Nanobody edits at the interface with a Saccharophagus degradans STAS protein

The target is the sulfate transporter/antisigma-factor antagonist STAS from Saccharophagus degradans, possibly a single domain of it: MSQLTVFEVPERFTIAQAQQVYEQLNGLLENNDVENIVLDATDVVKIDAAGLQLLLSFYRTATKFHKPVQWRNPSAELIDSANILGLAAELALDNTVN

The starting binder is a 124-residue nanobody (VHH): QVQLQESGGGLVQAGGSLRLSCATSTHLSNFKAVAWFRQAPGKEREFVAVLWIRSGRTDYANSVKNRFTISRDNAKNTVYLQMNSLKPEDTAVYYCAAFDPSRRTVIIGEPDNWGQGTQVTVSS

Backbone model:
Amino acid sequence: MSQLTVFEVPERFTIAQAQQVYEQLNGLLENNDVENIVLDATDVVKIDAAGLQLLLSFYRTATKFHKPVQWRNPSAELIDSANILGLAAELALDNTVN
Amino acid sequence: QVQLQESGGGLVQAGGSLRLSCATSTHLSNFKAVAWFRQAPGKEREFVAVLWIRSGRTDYANSVKNRFTISRDNAKNTVYLQMNSLKPEDTAVYYCAAFDPSRRTVIIGEPDNWGQGTQVTVSS
Repeated sequence: MSQLTVFEVPERFTIAQAQQVYEQLNGLLENNDVENIVLDATDVVKIDAAGLQLLLSFYRTATKFHKPVQWRNPSAELIDSANILGLAAELALDNTVN
Repeated sequence: QVQLQESGGGLVQAGGSLRLSCATSTHLSNFKAVAWFRQAPGKEREFVAVLWIRSGRTDYANSVKNRFTISRDNAKNTVYLQMNSLKPEDTAVYYCAAFDPSRRTVIIGEPDNWGQGTQVTVSS
């Protein structure tokens, strides 16, 4: 496996965390040594629309840059919030079987 | 500063096995992850395996998958690398490395602490 990069989605990912998370995720897209990105959502207990839209923008941009993004341990809260806002399919959260 | 000490290296015949140990100066729960890397002569240091401490999940480089197993003994503050079906191309200095729990982003090639390394030599 090429260089593995794991980003831990914050426990609370709301508008309050958006700027810092945006900068961190954008840094991954700009880093030529980062080829495969895992979003680890084990600890997510709260996410709002700002957090979900930021993840969607990141997912779309990473696809354009040919940087595969995979989820790890998406929490029930993350999945539920994505479903409520109609974003689960666009975030590839319906691919996290097993 | 956290200290990591590798042991268990040595000379082994191709097809043989070795188990490396990485003893840490603190409880394993104080790390986000502990990993093994190796550096063959004239090559860059490369990732081998990682153990994510909280979840127990493991990830492996493709070149060692199904031959190497990373594990731990919490009571001894030790992480192991079981290396089976060894090949001459596995010859390298093997390093233990650790990742600080404060990091949100883990780039596997950029650990926070390194051990001193232990030599593994696999002969034909």

The site follows the target's N-terminal stretch from Met1 to Pro10, including a strand from Thr5 to Glu8. Around it lie the target's helical Gln24 and Leu28, loop residues Asn31, Asp33, Val34, Thr42, Asp43 and Asn73, and strand residues Asp40 and Arg72. All structures and effects reported here are a model's predictions, plausible but not verified by experiment.

Numbering is sequential along each chain and follows no antibody scheme. Edited residues always belong to the nanobody. Each mutant is built on and compared with the working design, the best one so far. Initially this is the starting nanobody, which the model cannot place on the target with confidence.

(1) The first mutant is Arg54→Asp + Arg57→Gln + Asp59→Gln, all in CDR2, where the original residues have no reliable contacts to report. The combination is predicted to be deleterious and is discarded. The mutant also lacks a dependable placement, so contacts offer no explanation, and none of the three charge changes can be singled out.

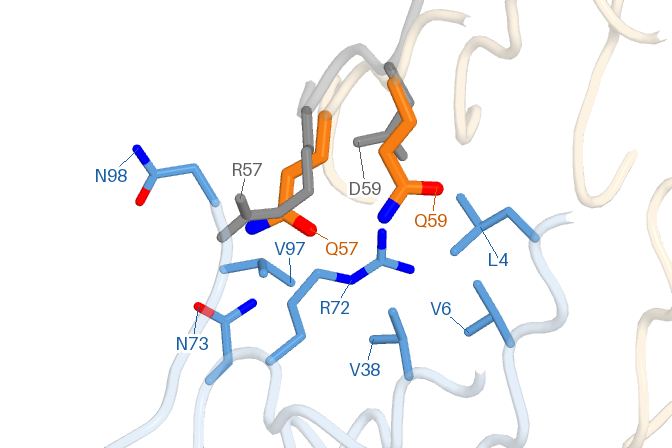
Arg57→Gln and Asp59→Gln are shown with target residues including Leu4, Val6, Arg72 and Asn73, with old side chains in gray, new ones in orange and the target's residues in blue. Throughout, dashed lines are the polar contacts of just the one model drawn; the description keeps to bonds found in a majority of the models.

(2) Thr105→Ile + Gly109→Pro alters two CDR3 residues whose partners on the target are likewise undefined. This pair is predicted to be deleterious, and the starting nanobody remains the working design. The placement is still uncertain. Isoleucine adds nonpolar surface and proline restricts a backbone that glycine leaves flexible, but nothing shows which change matters.

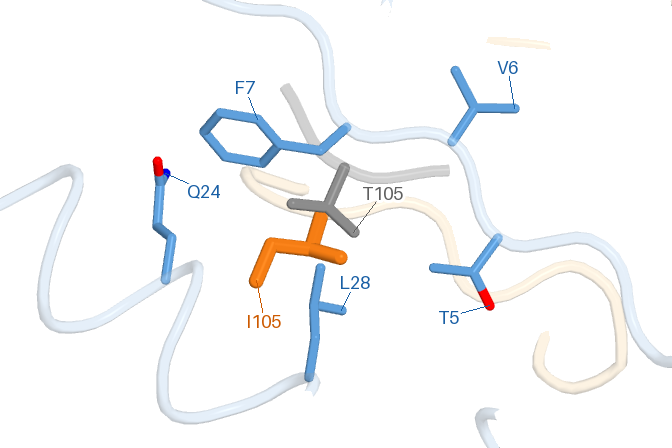
Thr105→Ile is shown with target Thr5, Val6, Phe7, Gln24 and Leu28.

(3) Val106→Thr exchanges a methyl group for a hydroxyl in CDR3, at a residue with no established contacts. The edit is predicted to be beneficial and enters the working design. The nanobody now takes up a credible position, with the backbone of Thr106 hydrogen bonded to the backbone of target Val6. Because valine could make the same bond, the side chain probably acts indirectly. Threonine keeps the branched shape that suits an extended chain, and its polarity may favor a loop conformation able to pair with the target strand.

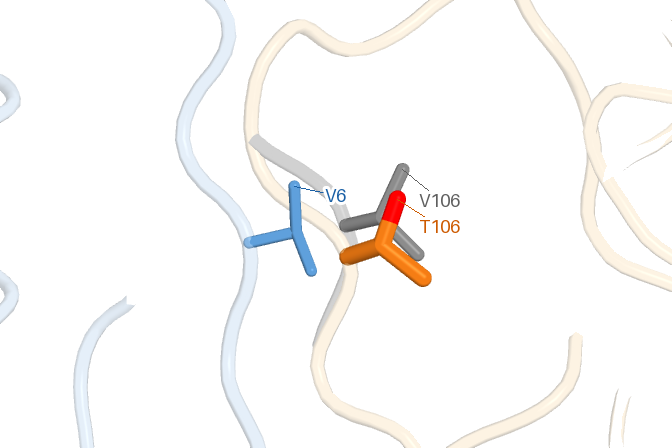
Val106→Thr is shown beside target Val6.

(4) In Thr106→Val + Gly109→Pro, the first CDR3 residue holds the backbone bond to target Val6 and the second only grazes target Ser2. The predicted effect is strongly deleterious, so Thr106 and Gly109 stay. The complex loses its defined arrangement. Undoing the previous edit could be enough to account for this, and any additional cost of the proline cannot be separated from it.

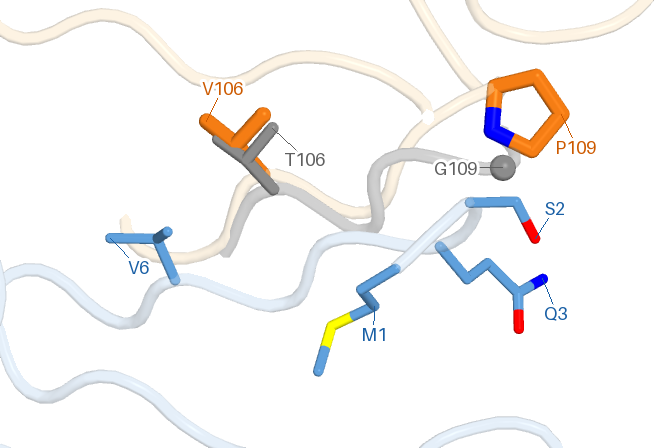
Thr106→Val and Gly109→Pro are shown with target Met1, Ser2, Gln3 and Val6.

(5) Ile107→Thr replaces a CDR3 side chain that rests against target Thr5 and Val34. It is predicted to be deleterious and is not kept. Thr107 hydrogen bonds to target Thr5 and lies against Gln3, but no longer reaches Val34. In CDR2, Arg57 also loses its packing and hydrogen bond with target Asn98. The likely lesson is that a new polar bond does not repay the loss of nonpolar contact with the target's valine.

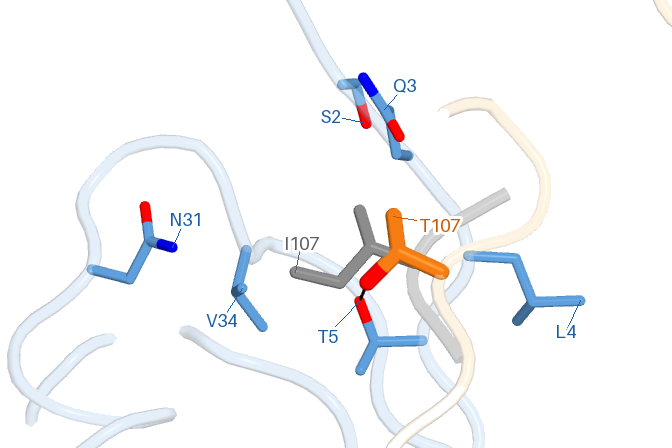
Thr107 and the isoleucine it replaces are shown among target Gln3, Thr5, Asn31 and Val34.

(6) Arg57→Thr shortens a CDR2 residue that lies against target Arg72 and Asn98 and hydrogen bonds to the Asn98 backbone. Its positive charge sits close to that of Arg72. The model predicts a beneficial effect, and the edit is carried forward. Thr57 keeps the contact with Arg72 but gives up Asn98, and the nanobody's Lys32 loses a salt bridge to target Glu8. Relief of the repulsion between the two arginines probably outweighs these losses.

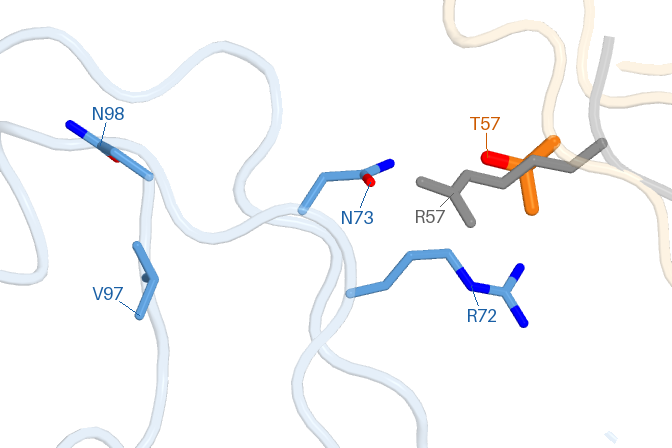
Arg57→Thr is shown with target Arg72, Asn73, Val97 and Asn98.

(7) Ser55→Thr adds a methyl group to a CDR2 residue that makes only slight contact with target Asn73. The change is predicted to be neutral, and the working design keeps serine. Thr55 brushes target Thr42 as well as Asn73, and the salt bridge from Lys32 to target Glu8 reappears. Position 55 seems to lie at the rim of the interface, where a little extra bulk matters little.

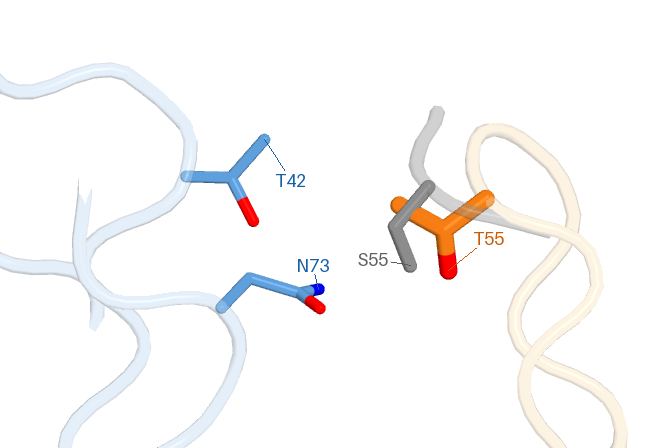
Ser55→Thr is shown near target Thr42 and Asn73.

(8) Gly109→Thr introduces a side chain at a CDR3 position whose backbone, in the current working design, hydrogen bonds to target Gln3. This edit is predicted to be beneficial and is adopted. Thr109 has only a glancing contact with target Ser2, the Gln3 bond is gone, and Ile107 loses its contact with target Thr5. The contacts therefore do not explain the gain. One possibility is that replacing glycine steadies the loop in an extended shape.

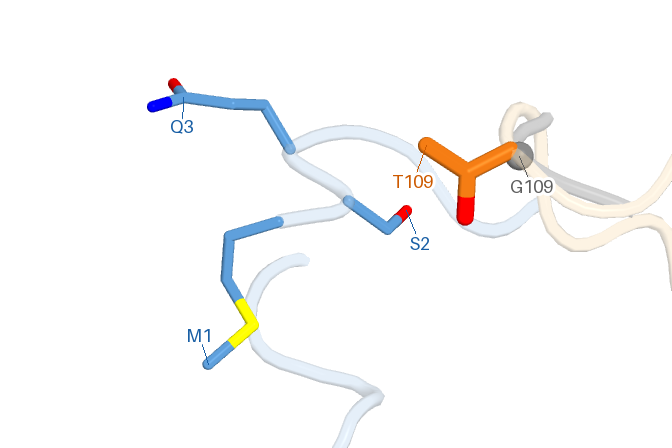
Gly109→Thr is shown alongside target Met1, Ser2 and Gln3.

(9) Ala33→Ser + Phe99→Tyr + Glu110→Gln combines one CDR1 edit with two in CDR3. Ala33 and Phe99 have no consistent partner on the target, while Glu110 places a negative charge near target Asp33. Together the edits are predicted to be beneficial, and all three join the working design. Gln110 hydrogen bonds to Asp33, and the nanobody's framework residue Phe47 comes to rest against target Met1. Ser33 and Tyr99 still make no lasting contact. Turning a repulsion into a hydrogen bond is the most visible explanation, but no mutant isolates it, and the other two edits could help shape the loops.

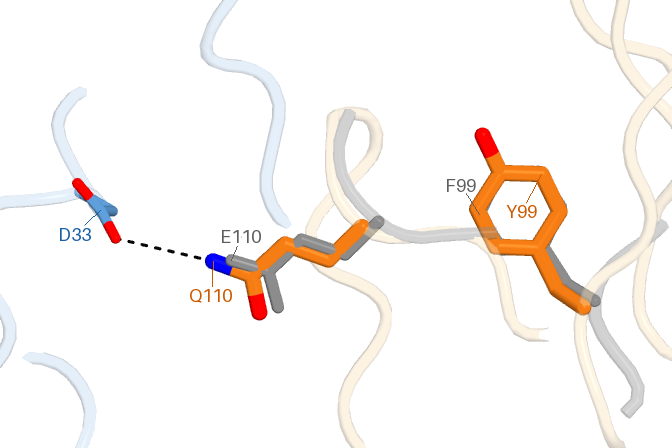
Glu110→Gln and Phe99→Tyr are shown with target Asp33.

(10) Arg104→Ser truncates a CDR3 residue that lies across target Phe7 and Pro10 and forms a backbone hydrogen bond with the backbone of Glu8. A deleterious effect is predicted, and arginine is retained. Ser104 preserves the backbone bond and the Phe7 contact but falls short of Pro10, while Ile107 regains contact with target Thr5. Arginine's long side chain probably supplies packing that serine cannot, and its charge may also suit the acidic Glu8 nearby.

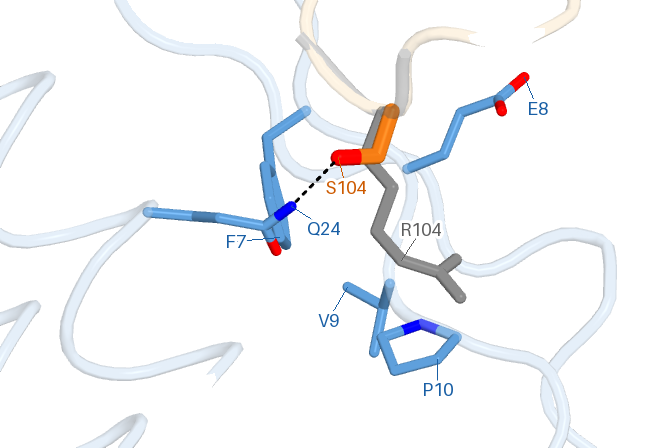
Arg104→Ser is shown with target Phe7, Glu8, Val9, Pro10 and Gln24.

(11) Arg54→Gly + Thr109→Ala trims one side chain in CDR2 and one in CDR3. Arg54 forms a salt bridge with target Asp43, and Thr109 lightly contacts target Ser2 and Gln3. The pair is predicted to be strongly deleterious and is dropped. Gly54 has no regular partner, Ala109 merely skims Gln3, and Phe47 leaves target Met1. Around target Glu8, Lys32 trades packing for a salt bridge, and Arg104 adds packing and a hydrogen bond to the backbone. Loss of the Asp43 salt bridge is a likely cause, although glycine's flexibility and the removal of the previously beneficial Thr109 may both contribute.

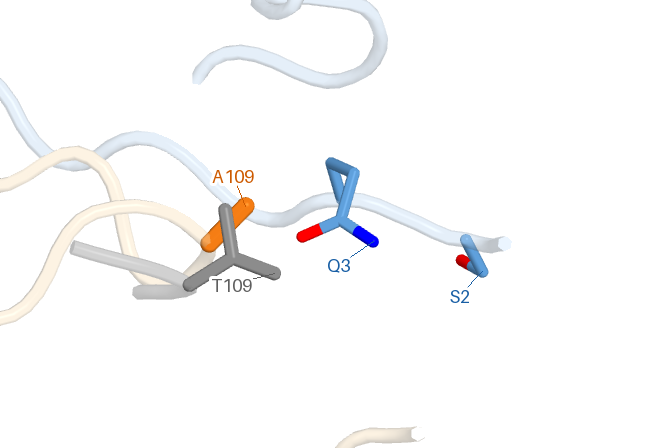
Thr109→Ala is shown next to target Ser2 and Gln3.

(12) Ile108→Tyr enlarges a CDR3 residue that engages target Leu4 through both side-chain packing and a hydrogen bond between the two backbones. The prediction is strongly deleterious, and the working design is unchanged. No trustworthy complex is obtained, so new contacts cannot be read. Isoleucine probably matches the leucine in shape and nonpolar character while favoring an extended backbone, and a large ring bearing a hydroxyl may disturb that fit.

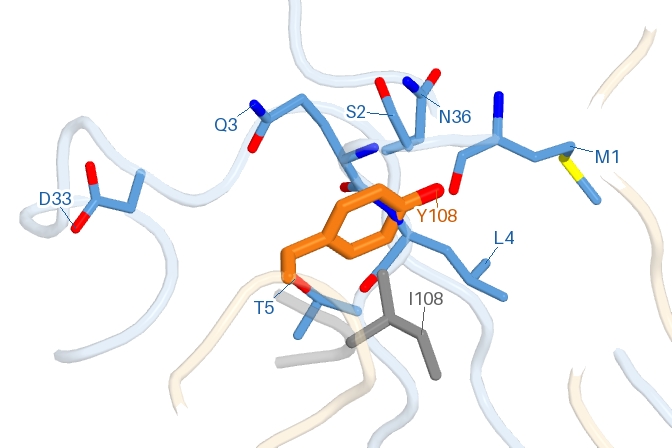
Ile108→Tyr is overlaid on the earlier design's pose, with target residues including Met1, Gln3, Leu4 and Thr5.

(13) Arg54→Tyr + Arg104→Tyr replaces two arginines with aromatic residues. Arg54 holds the salt bridge to target Asp43, and Arg104 covers target Phe7 and Pro10 while pairing with the Glu8 backbone. This mutant is predicted to be strongly deleterious, and both arginines stay. The model can no longer settle on a position for the nanobody. Tyrosine cannot form a salt bridge or bend as arginine does, and two positive charges are removed near acidic target residues. How the loss divides between the edits is unknown.

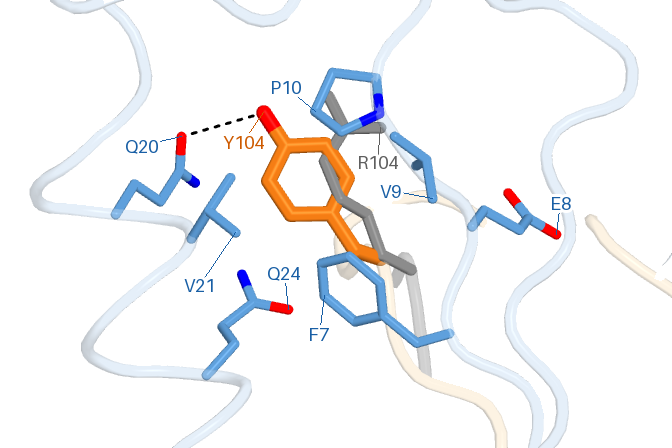
Arg104→Tyr is shown with target residues including Phe7, Glu8, Pro10 and Gln24.

(14) Ser55→His puts a ring at the CDR2 position that just reaches target Asn73. The predicted outcome is neutral, and the edit is not carried forward. His55 leans on target Thr42 and hydrogen bonds to Asp43. These added contacts bring no clear gain, perhaps because interactions at an exposed rim largely replace those with water. The threonine mutant points to the same tolerance.

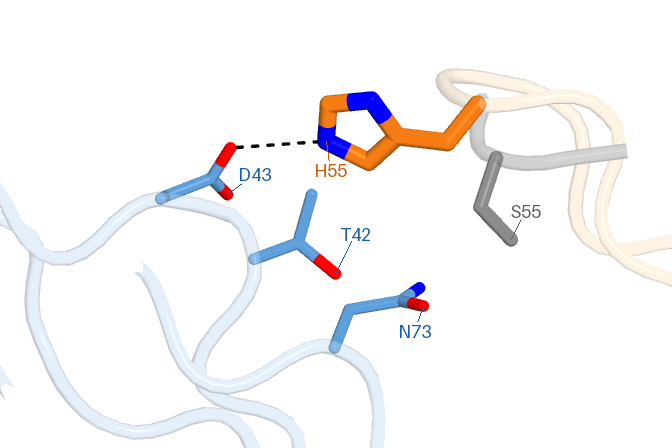
Ser55→His is shown with target Thr42, Asp43 and Asn73.

(15) Ile108→Ser places a small polar residue where isoleucine meets the side chain and backbone of target Leu4. It is predicted to be strongly deleterious and is set aside. As with tyrosine, the complex becomes too uncertain to interpret. Serine could in principle keep the backbone bond, so the two results suggest that the pairing depends on a well-fitted aliphatic side chain.

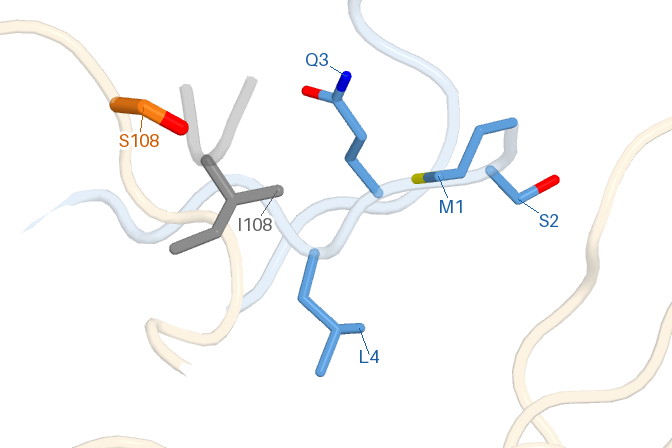
Ile108→Ser is shown with target Met1, Ser2, Gln3 and Leu4.

(16) Ser55→Ala + Arg104→Asn + Thr105→Ile spans CDR2 and CDR3. Ser55 grazes target Asn73, Arg104 contacts target Phe7, Pro10 and the Glu8 backbone, and Thr105 sits against target Leu28. The set is predicted to be deleterious, and none of it is kept. Ala55 still grazes Asn73, while Ile105 extends its packing to target Phe7 and Gln24. Asn104 keeps the backbone pairing, lies against Glu8, and adds hydrogen bonds to the Glu8 backbone and to Gln24, but leaves Phe7 and Pro10. Given the result with Ser104, losing the arginine's packing is a plausible cause, though the edits are not separated here.

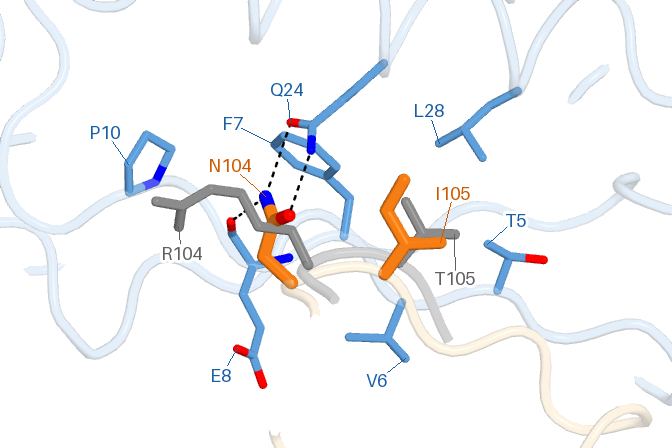
Arg104→Asn and Thr105→Ile are shown with target Phe7, Glu8, Pro10, Gln24 and Leu28.

(17) Lys32→Arg + Thr105→Trp changes a CDR1 residue lying against target Glu8 and the CDR3 residue that contacts target Leu28. The combination is predicted to be beneficial and becomes the working design. Arg32 stays against Glu8, Trp105 spans target Phe7, Gln24 and Leu28, and Arg104 gains a further hydrogen bond to the Glu8 backbone. The broad indole ring may cover the largely nonpolar patch between strand and helix well. However, Ile105 reaches the same residues in a deleterious combination, and neither of the present edits is tested alone, so the credit belongs to the pair.

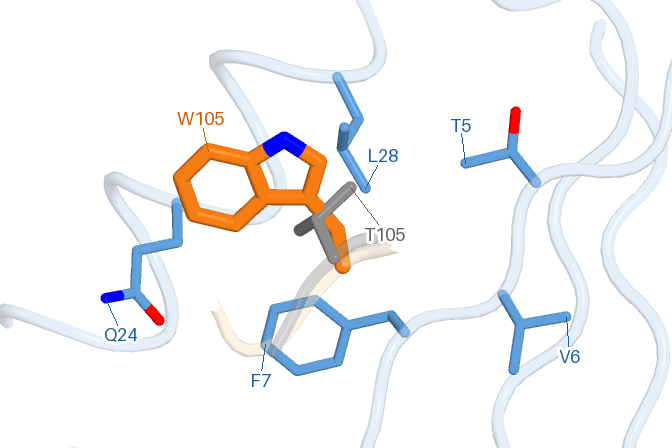
Thr105→Trp is shown with target Thr5, Val6, Phe7, Gln24 and Leu28.

(18) Asp59→Phe removes the charge from a CDR2 residue that contacts target Leu4 and forms a salt bridge with target Arg72. The edit is predicted to be neutral, and aspartate remains. Phe59 keeps the Leu4 contact without the salt bridge. Elsewhere, Trp52 settles against target Arg72, Arg54 gains a salt bridge to target Glu11, and Arg32 switches from packing to a salt bridge with target Glu8. These adjustments, along with a nonpolar ring beside Leu4, may offset the lost charge pair.

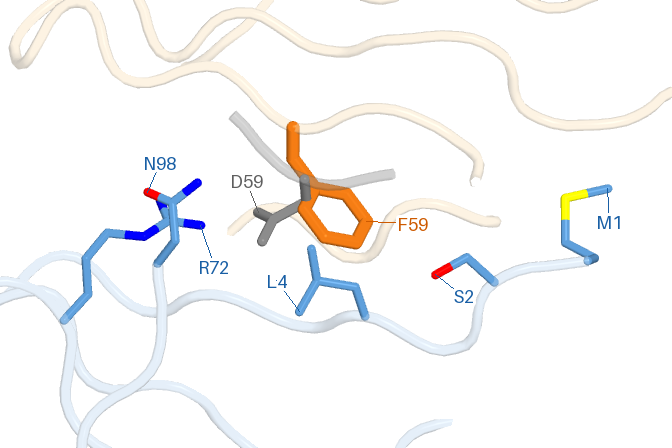
Asp59→Phe is shown with target Met1, Ser2, Leu4, Arg72 and Asn98.

(19) Thr57→Ser removes a methyl group from the CDR2 residue that now rests on target Arg72 and hydrogen bonds to target Asn73. A neutral effect is predicted, and threonine stays. Ser57 preserves both interactions, and Arg104 adds packing against target Glu8. The methyl group appears dispensable, consistent with the earlier gain at this position coming from removal of the positive charge.

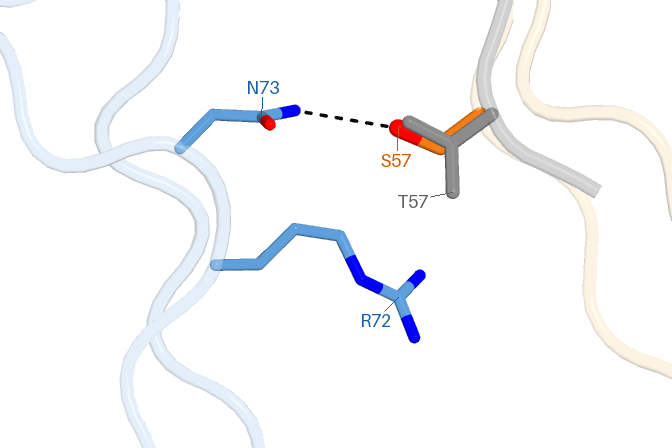
Thr57→Ser is shown beside target Arg72 and Asn73.

The best design overall is mutant 17, which carries Lys32→Arg + Ala33→Ser + Arg57→Thr + Phe99→Tyr + Thr105→Trp + Val106→Thr + Gly109→Thr + Glu110→Gln. It is predicted to be far better than the starting nanobody, and its interface is modelled with confidence.

Its sequence is: QVQLQESGGGLVQAGGSLRLSCATSTHLSNFRSVAWFRQAPGKEREFVAVLWIRSGTTDYANSVKNRFTISRDNAKNTVYLQMNSLKPEDTAVYYCAAYDPSRRWTIITQPDNWGQGTQVTVSS

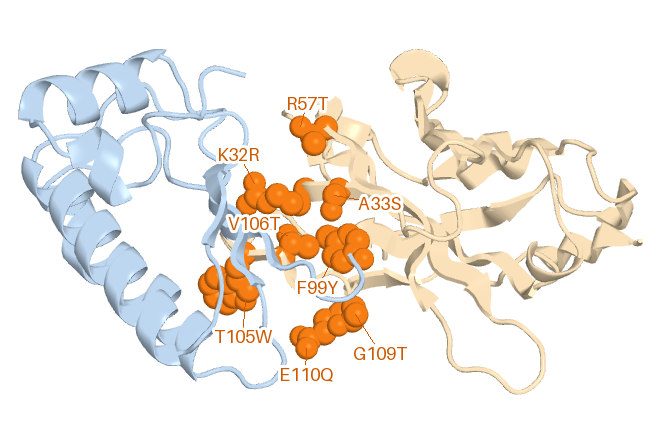
The whole final complex is shown with the target in pale blue, the binder in pale orange and the side chains that differ from the start as orange spheres.

The predictions favor a binder whose CDR3 runs along the target's N-terminal stretch, with the backbones of binder positions 104, 106 and 108 bonded to target Glu8, Val6 and Leu4. Side chains appear to support this pairing. Threonine is preferred to valine at 106 and to glycine at 109, although direct contacts explain neither preference. Isoleucine suits both 108, against target Leu4, and 107, against target Val34. The long arginine at 104 covers target Phe7 and Pro10. Tryptophan at 105 over target Phe7, Gln24 and Leu28 is favored together with arginine at 32 beside target Glu8. The binder's Phe47 and Trp52 add nonpolar contacts with target Met1 and Val6.

Around this core, the predictions favor respecting the target's charges. A small, uncharged hydroxyl residue at binder position 57 suits target Arg72 and Asn73. Arginine at 54 opposite target Asp43 and glutamine at 110 opposite target Asp33 also look favorable, though both are tested only in combined edits. Position 55 tolerates serine, threonine or histidine, and position 59 either aspartate or phenylalanine. The changes to avoid are placing like charges beside target Arg72 or Asp33, removing Arg54, shortening Arg104, making position 107 polar and, most clearly, replacing Ile108 with a small polar or bulky aromatic residue.